# Nanobody binder to a molybdopterin converting factor small subunit

The target is the small subunit of molybdopterin converting factor from Nevskiaceae, a protein that helps build the molybdenum cofactor. The binder is a nanobody. Both chains are numbered sequentially from their first residue, not by an antibody scheme.

Target sequence: MKITFAFYGGLTRRCQEDPLTLNLPDDAATLGDAIAVLGERFPDAAEALGRAACAVGDQIMSRRNSALEDGMTVALLPPVAGG

Starting nanobody: QVQLQESGGGLVQAGGSLTLSCAVSGLTISLAAMGWFRQAPGKEREFVAAINRSGSSTYYTDSVKGRFTISRDNAKNTVFLQMNSLKPEDTAVYYCAALALRPYSSSVTKPYDLYWGQGTQVTVSS

Co-folded model of the target and the binder:
């Protein structure tokens, strides 16, 4: 399952690729699972990723238990101001 | 140039109400998802409320559900946050945010441009 992450604010500087496309494990089912995989890749950003607001399509703050769809783009809005 | 200007903040007693406004220029908000964030002293900026482009979908952080209402007036290019039953823990600088949708292109295009306001102080005294 391919998921694309777009990083905003301070998160842009913590992740080297933006947007970043990952192939998630077949058992990843939710936005929360996707963000957990992202936190494993970028351990320095894991706490900020856990607090980030999510946007998918025209909805901000999609629930972490929302189902993943192949080819989904998830925007991560940081808890940190600036940048 | 996109500018977001918050107003309506101030000092209020616990249990009171305030209405925040965010006037936007340089961007037509009917093309953007809009949100409010807040930053308390010594804390990171946190999400408060959001409304999609059409106004059909709203979302609130748990601590403000039932007390705060986000709304939009596309004709006035303005977003509002009605804050009722205010608590001292709501004390913060409140920031308006706009997520302007980009025209979709390849998989390397980010879906939004993100804009922030300058903030308005809300202080809730006990």
């Amino acid at each position: 399952m391919k998921i694309t992450f777009a990083f905003y604010g301070g998160l842009t500087r913590r992740c080297q690729e933006d947007p970043l496309t990952l192939n998630l494990p077949d058992d990843a089912a939710t936005l929360g699972d996707a963000i957990a995989v992202l936190g494993e890749r970028f351990p320095d950003a894991a706490e900020a990723l856990g607090r980030a607001a999510c946007a998918v399509g025209d909805q901000i703050m999609s629930r972490r238990n929302s189902a993943l769809e192949d080819g989904m783009t998830v925007a991560l809005l940081p808890p940190v101001a600036g940048g | 140039q996109v500018q977001l200007q918050e107003s309506g903040g101030g000092l209020v007693q616990a249990g009171g109400s305030l209405t925040l406004s965010c006037a936007v220029s340089g961007l037509t908000i009917s093309l953007a998802a809009m949100g409010w964030f807040r930053q308390a002293p010594g804390k990171e900026r946190e999400f408060v409320a959001a409304i999609n482009r059409s106004g059909s979908s709203t979302y609130y952080t748990d601590s403000v559900k039932g007390r705060f209402t986000i709304s939009r007036d596309n004709a006035k290019n303005t977003v509002f946050l009605q804050m009722n039953s205010l608590k001292p823990e709501d004390t913060a600088v409140y920031y308006c945010a706009a997520l302007a949708l980009r025209p979709y292109s390849s998989s390397v295009t980010k879906p939004y441009d993100l804009y922030w306001g300058q903030g308005t102080q809300v202080t809730v005294s006990s």

## The site

The nanobody sat on a patch of the target's sheet, formed by strand residues Tyr8, Ala53, Ala55, Ala75 and Leu77. The patch is mostly nonpolar, but its edges are not. Asp18 lies on one side, and the loop from Gly57 to Arg63 carries a negative charge at Asp58 and a positive one at Arg63.

In the starting design, CDR3 covered the sheet. Its Lys110 formed a salt bridge with target Asp18, Tyr112 lay against Tyr8 and Ala75, and Leu114 rested on Tyr8. CDR1 and CDR2 faced the loop through Ala33, Ala50, Asn52 and Tyr59. Framework residues Glu44, Arg45 and Phe47 filled in around Arg51, Ala53 and Pro79.

Every structure and every change in binding described here was computed by structure prediction; none was measured. In each trial, swaps were made on the template, meaning the best design so far.

## CDR3 along the Tyr8 strand

Trial 1 combined Asn52Gly/Tyr112Asn/Leu114Ile, and the set was predicted to be strongly deleterious, so the template was kept. Asn52 had rested on target Asp58 and Leu114 on Tyr8. Tyr112 did more: its backbone hydrogen-bonded to Tyr8, its side chain hydrogen-bonded to the backbone of Gly57, and its ring covered Tyr8 and Ala75. The variant's placement was too uncertain to read new contacts. Loss of the aromatic ring may have contributed, but the three swaps cannot be separated.

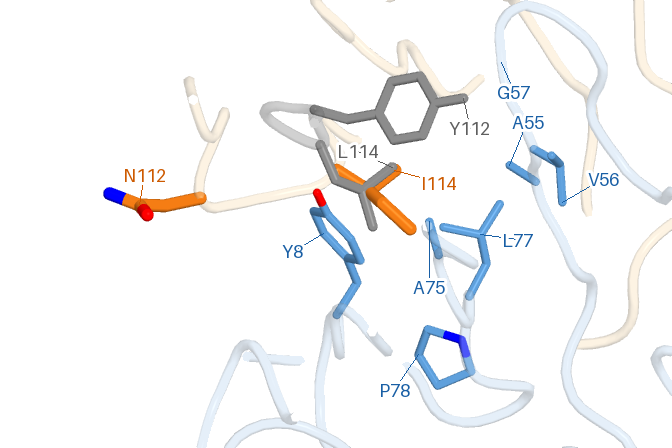
Close-up of Tyr112Asn and Leu114Ile, with the variant laid onto the earlier design's pose, near target residues Tyr8, Ala55, Gly57, Ala75 and Leu77 (old side chains gray, new ones orange, target blue). Dashes in these pictures mark polar contacts in a single prediction; the description keeps to bonds found in a majority of the models.

Trial 2 made one swap, Ser107Asp in CDR3. It was predicted to be deleterious and was not carried forward. Ser107 had only grazed target Pro19, and the model gave no reliable position for the variant. One possible reason is that the added negative charge was unwelcome in the neighborhood of Asp18.

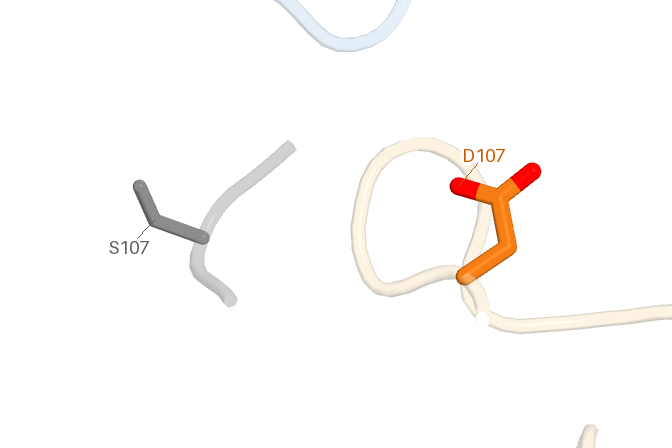
Close-up of Ser107Asp, with the variant laid onto the earlier design's pose and no target residue close enough to be drawn.

Trial 3 brought together Ala33Arg/Ala50Met/Lys110Ile. The prediction was strongly deleterious, and the template stayed. Ala33 and Ala50 had both sat against target Ile60. Lys110 had paired with Asp18, hydrogen-bonded to the backbone of Phe7 and lain along Ala6, Tyr8 and Pro19. No dependable pose emerged for the variant. Isoleucine cannot replace lysine's charge, which probably hurt, although the two other swaps may have hurt as well.

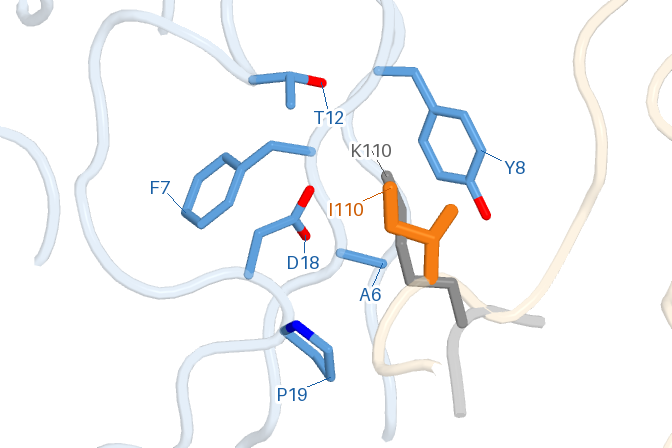
Close-up of Lys110Ile, with the variant laid onto the earlier design's pose, near target residues Phe7, Tyr8, Thr12 and Asp18.

Trial 4 tested Ala100Leu/Ser107Gly/Thr109Pro, also in CDR3. It was predicted to be neutral, and the template was left as it was. Residue 100 had no lasting contact with the target before or after. Gly107 lost the light touch on Pro19, while Pro109 kept the one Thr109 had made. Lys110 no longer rested on Pro19, and Lys65 no longer sat near the like charge of Arg63. The small effect fits positions that contribute little direct contact.

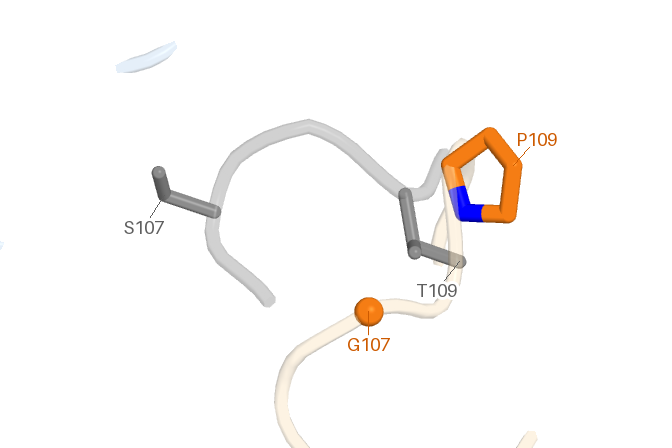
Close-up of Thr109Pro and Ser107Gly, with no target residue close enough to be drawn.

In trial 5 the only swap was Tyr112Val, predicted to be deleterious, and it was dropped. The tyrosine had the same contacts with Tyr8, Gly57 and Ala75 as in trial 1. Valine's new contacts could not be read with confidence. It has neither an aromatic ring nor a polar group to replace the side-chain bond to Gly57, a likely reason for the loss.

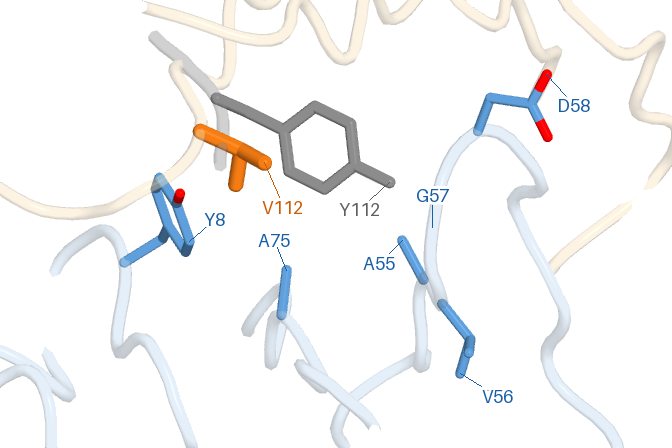
Close-up of Tyr112Val near target residues Tyr8, Ala55, Gly57, Asp58 and Ala75.

## CDR1 and CDR2 at the Asp58 to Arg63 loop

Trial 6 joined Ala33Leu/Tyr59Asp/Ala100Arg. Predicted to be beneficial, the trio became the new template. Leu33 reached Asp58 and Gln59 as well as Ile60. Tyr59 had rested on Met61; Asp59 instead hydrogen-bonded to both the side chain and the backbone of Ser62. Arg100 made no steady contact. Nearby, Asn52 and the backbone of Arg53 gained hydrogen bonds to Asp58, while Leu99 lost its contact with Ile60. A small, polar acid plausibly suits the Ser62 stretch, but the gain belongs to the set.

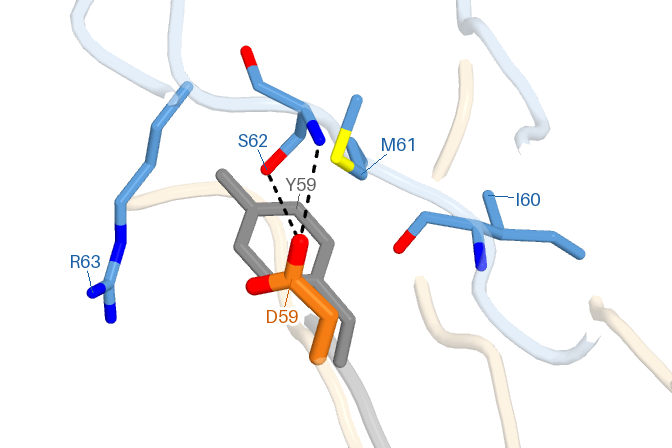
Close-up of Tyr59Asp near target residues Ile60, Met61, Ser62 and Arg63.

Trial 7 put Ala50Asp/Asp59Glu/Ser107Tyr onto that template. The combination was predicted to be deleterious and went no further. Asp50 stayed against Ile60 and added a hydrogen bond to its backbone. Glu59 gave up both bonds to Ser62 for a salt bridge with Arg63, and Tyr107 found no stable contact. On paper this was a fair exchange, so the contacts do not explain the result.

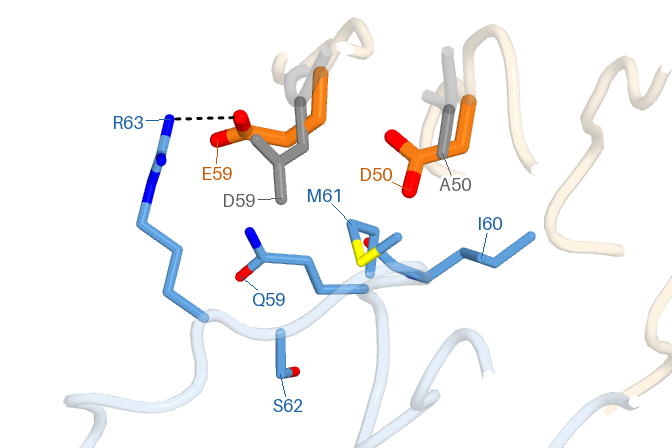
Close-up of Asp59Glu and Ala50Asp near target residues Gln59, Ile60, Ser62 and Arg63.

Trial 8 changed three CDR2 positions, Arg53Phe/Ser57Gly/Asp59Pro, and was predicted to be deleterious; the template held. Arg53 had formed a salt bridge with target Asp58. Phe53 kept a backbone hydrogen bond and some packing there, but no charge. Gly57 lost a slight contact with Gln59, and Pro59 traded the Ser62 bonds for contact with Ile60. Asn52 also lost its hydrogen bond to Asp58. Fewer polar and charged partners for this loop may account for the drop.

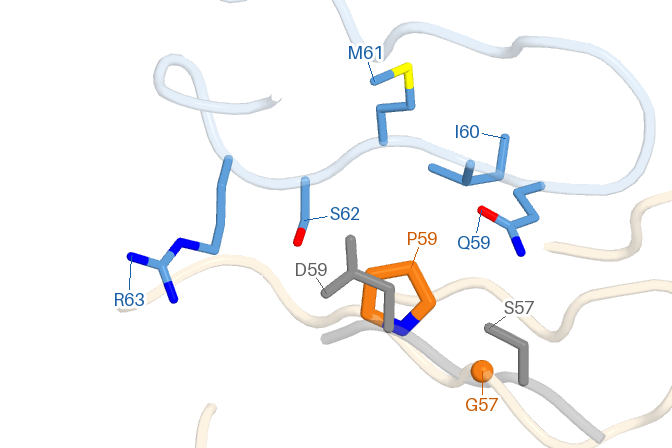
Close-up of Asp59Pro and Ser57Gly near target residues Gln59, Ile60, Met61, Ser62 and Arg63.

## Lys110 and Leu114 at the sheet

Trial 9 combined Leu101Ser/Ser107Ala/Lys110Ile, all in CDR3. It was predicted to be strongly deleterious, and the template was retained. Leu101 had lightly touched Gly57 and Asp58, Ser107 had brushed Pro19 and Thr21, and Lys110 still held its salt bridge with Asp18. The variant's pose was not trustworthy. Losing the lysine's charge is again a reasonable suspect, though not an isolated one.

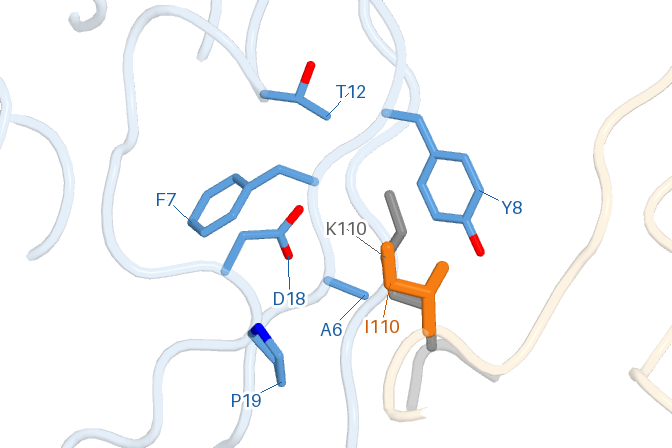
Close-up of Lys110Ile near target residues Ala6, Phe7, Tyr8, Asp18 and Pro19.

Trial 10 examined the position alone with Lys110Asn. The swap was predicted to be deleterious and was set aside. Asparagine only skimmed Ala6, Phe7, Tyr8 and Asp18, with neither the salt bridge nor the hydrogen bond to the Phe7 backbone. It is shorter than lysine and uncharged, which probably explains the loss.

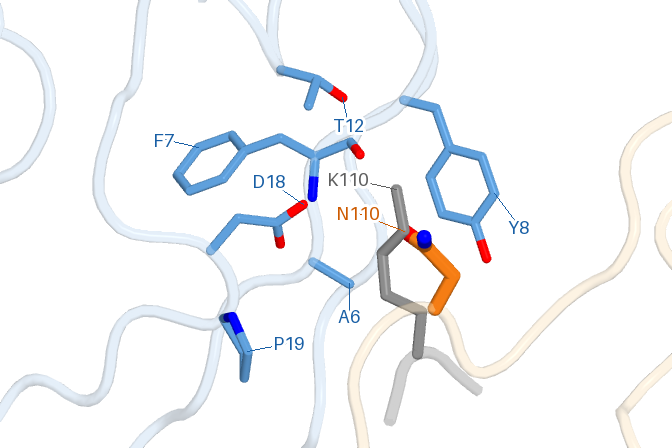
Close-up of Lys110Asn near target residues Phe7, Tyr8, Thr12 and Asp18.

Trial 11 was Leu114Trp, predicted to be deleterious, so leucine remained in the template. Tryptophan kept the contact with Tyr8 and added Leu77. Elsewhere, Arg45 came to rest on Pro79, and Lys110 gained a hydrogen bond to Thr12 but lost its packing against Asp18 and Pro19. The larger side chain may have disturbed its surroundings despite its own added contact.

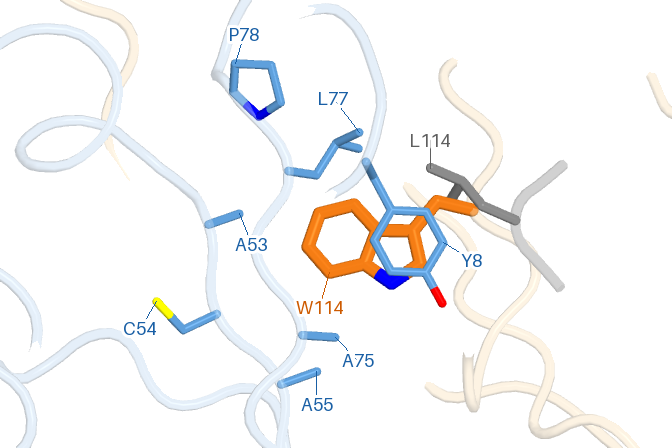
Close-up of Leu114Trp near target residues Tyr8, Ala53, Ala75, Leu77 and Pro78.

Trial 12 grouped Leu33Ala/Asp59Tyr/Ser107Asp, the first two restoring starting residues. The prediction was strongly deleterious, and none was kept. Ala33 touched only Ile60, Tyr59 returned to Met61 in place of the Ser62 bonds, and Asp107 had no steady contact. Asn52 lost its bond to Asp58, and Lys110 lost packing on Ala6 and Asp18. Small gains by Arg45, Leu99 and Thr109 did not offset this. The lost polar contacts at the loop may have mattered, but the causes remain mixed.

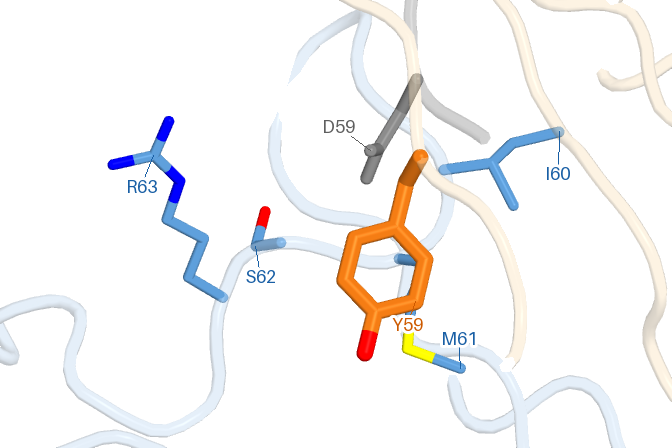
Close-up of Asp59Tyr near target residues Ile60, Met61, Ser62 and Arg63.

Trial 13 returned to the sheet with Leu114Arg. It was predicted to be deleterious, and the template did not change. Arginine left Tyr8, lay against Leu77 and hydrogen-bonded to the backbone of Pro78. Lys110 gained a bond to Thr12 but lost packing on Ala6 and Asp18, and Phe47 lost Ala53. A charged side chain is probably a poor match for this largely nonpolar patch.

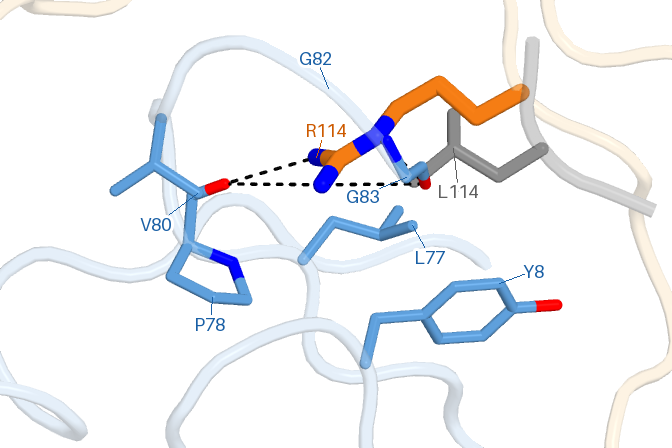
Close-up of Leu114Arg near target residues Tyr8, Leu77, Pro78 and Val80.

## The loop contacts, from CDR2 to CDR1

Trial 14 assembled Asn52Arg/Asp59Tyr/Leu101Lys and was predicted to be deleterious; the template stood. Arg52 exchanged a hydrogen bond to Asp58 for a salt bridge. Tyr59 rested on Gln59 without the Ser62 bonds, Lys101 had no stable partner, and Arg53 lost its backbone bond to Asp58. With Arg53 already paired to Asp58, a second positive charge may have added little.

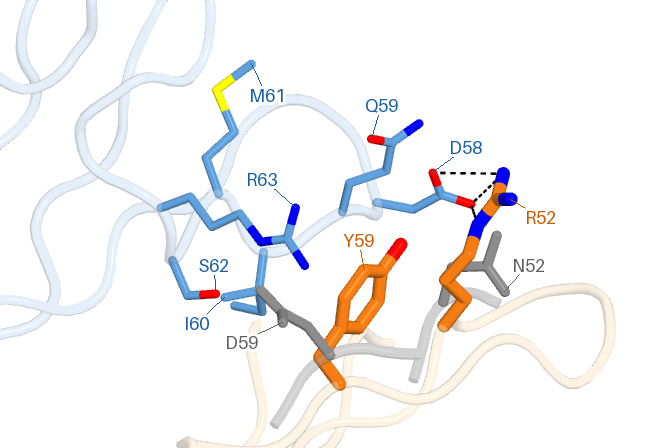
Close-up of Asp59Tyr and Asn52Arg near target residues Asp58, Gln59, Ser62 and Arg63.

Trial 15 united Arg53Glu/Leu101Ile/Leu114Tyr. It was predicted to be strongly deleterious and was discarded. Glu53 put a negative charge close to target Asp58, where Arg53 had formed a salt bridge. Ile101 packed against Asp58, and Tyr114 touched Tyr8, Leu77 and Val80. Asp59 lost its bond to the Ser62 backbone, and Lys110 lost some packing. Repulsion between the two acids is a likely contributor, though not a proven sole cause.

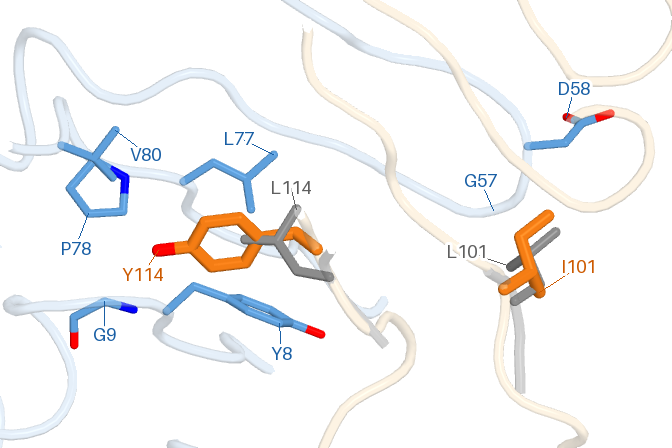
Close-up of Leu114Tyr and Leu101Ile near target residues Tyr8, Gly57, Asp58, Leu77 and Val80.

Trial 16 paired the two reversions with a new CDR3 swap, as Leu33Ala/Asp59Tyr/Arg100Pro. This was predicted to be deleterious, leaving the template in place. Ala33 kept only Ile60. Tyr59 hydrogen-bonded to Gln59 and lay on Gln59 and Arg63, but the bonds to Ser62 were gone. Residue 100 again touched nothing steadily. The loss of the acid beside Ser62 and Arg63 may have counted, but the set does not isolate it.

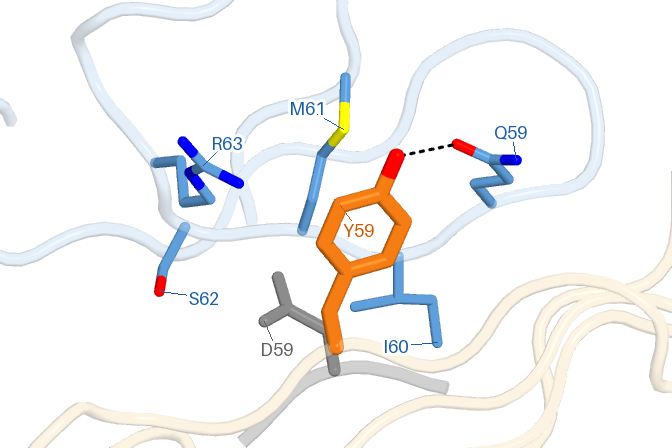
Close-up of Asp59Tyr near target residues Gln59, Ile60, Ser62 and Arg63.

Trial 17 made the single CDR2 swap Ser57Tyr. It was predicted to be beneficial and was carried into the template. Serine had merely brushed Gln59; tyrosine lay against it and hydrogen-bonded to Arg63. Asp59 also gained contact with Met61, and Leu99 with Ile60. A larger side chain that is both aromatic and polar seems to suit this mixed stretch of loop.

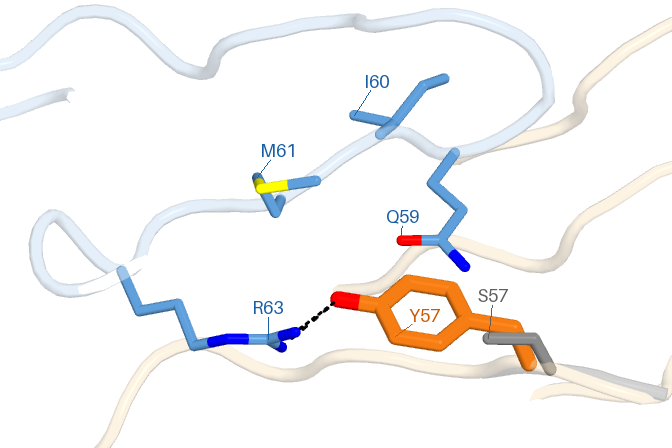
Close-up of Ser57Tyr near target residues Gln59, Ile60, Met61 and Arg63.

Trial 18 applied Leu31Asn/Leu33Ala/Ser107Gly. Together they were predicted to be beneficial and became the template. Position 31 had no steady contact before or after. Ala33 only grazed Asp58, Gln59 and Ile60, and Gly107 gave up slight touches on Pro19 and Thr21. The whole pose shifted: Phe37 moved from Leu77 to Ser62, Glu44 left Pro79 and Val80 for Arg51, and Phe47 reached Arg63. The direct contacts of the swapped residues do not explain the gain.

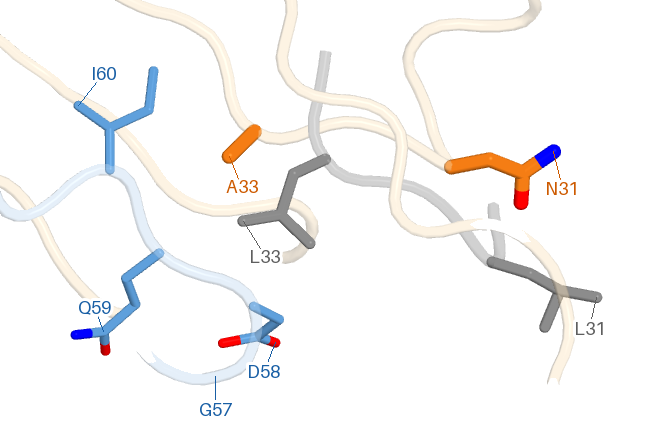
Close-up of Leu33Ala and Leu31Asn near target residues Gly57, Asp58, Gln59 and Ile60.

## The best design

The template after trial 18 was the overall best, predicted to be strongly beneficial relative to the start. Its interface was modelled with moderate confidence. It differed from the start by Leu31Asn, Ser57Tyr, Tyr59Asp, Ala100Arg and Ser107Gly; position 33 was alanine again.

Final nanobody: QVQLQESGGGLVQAGGSLTLSCAVSGLTISNAAMGWFRQAPGKEREFVAAINRSGSYTDYTDSVKGRFTISRDNAKNTVFLQMNSLKPEDTAVYYCAALRLRPYSSGVTKPYDLYWGQGTQVTVSS

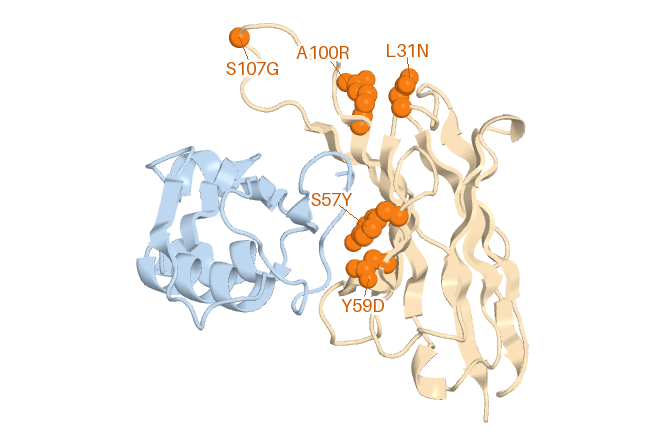
The whole final complex, with the target pale blue, the binder pale orange and the side chains that differ from the start shown as orange spheres.

## What this target wants from a binder

On the sheet side, the predictions favor three CDR3 anchors. Position 110 wants a long, positive side chain for Asp18: asparagine was deleterious alone, and both sets containing isoleucine were strongly so. Position 112 wants tyrosine, which covers Tyr8 and Ala75 and bonds to Gly57; valine alone did worse. Position 114 favors leucine. Tryptophan and arginine each failed alone, and the sets with isoleucine or tyrosine also lost, so extra size or extra contact there was no guarantee.

At the loop, the predictions favor matching charge. Arg53 faced Asp58, and the sets that replaced it with phenylalanine or glutamate did worse. Asp59 bonded to Ser62 in earlier poses and paired with Arg63 in the final one. Every set that replaced it lost, including one with glutamate, but always alongside other swaps. Tyrosine at position 57 has the clearest support, since it was beneficial alone.

Other positions call for caution. Aspartate at 107 was deleterious alone, whereas glycine appeared in a neutral set and a beneficial one. Position 33 depended on context, with leucine and alanine each part of a beneficial set. Above all, the predictions favor keeping the Lys110, Tyr112 and Leu114 anchors, meeting Asp58 with positive charge, and avoiding acids next to Asp58 or charge at position 114.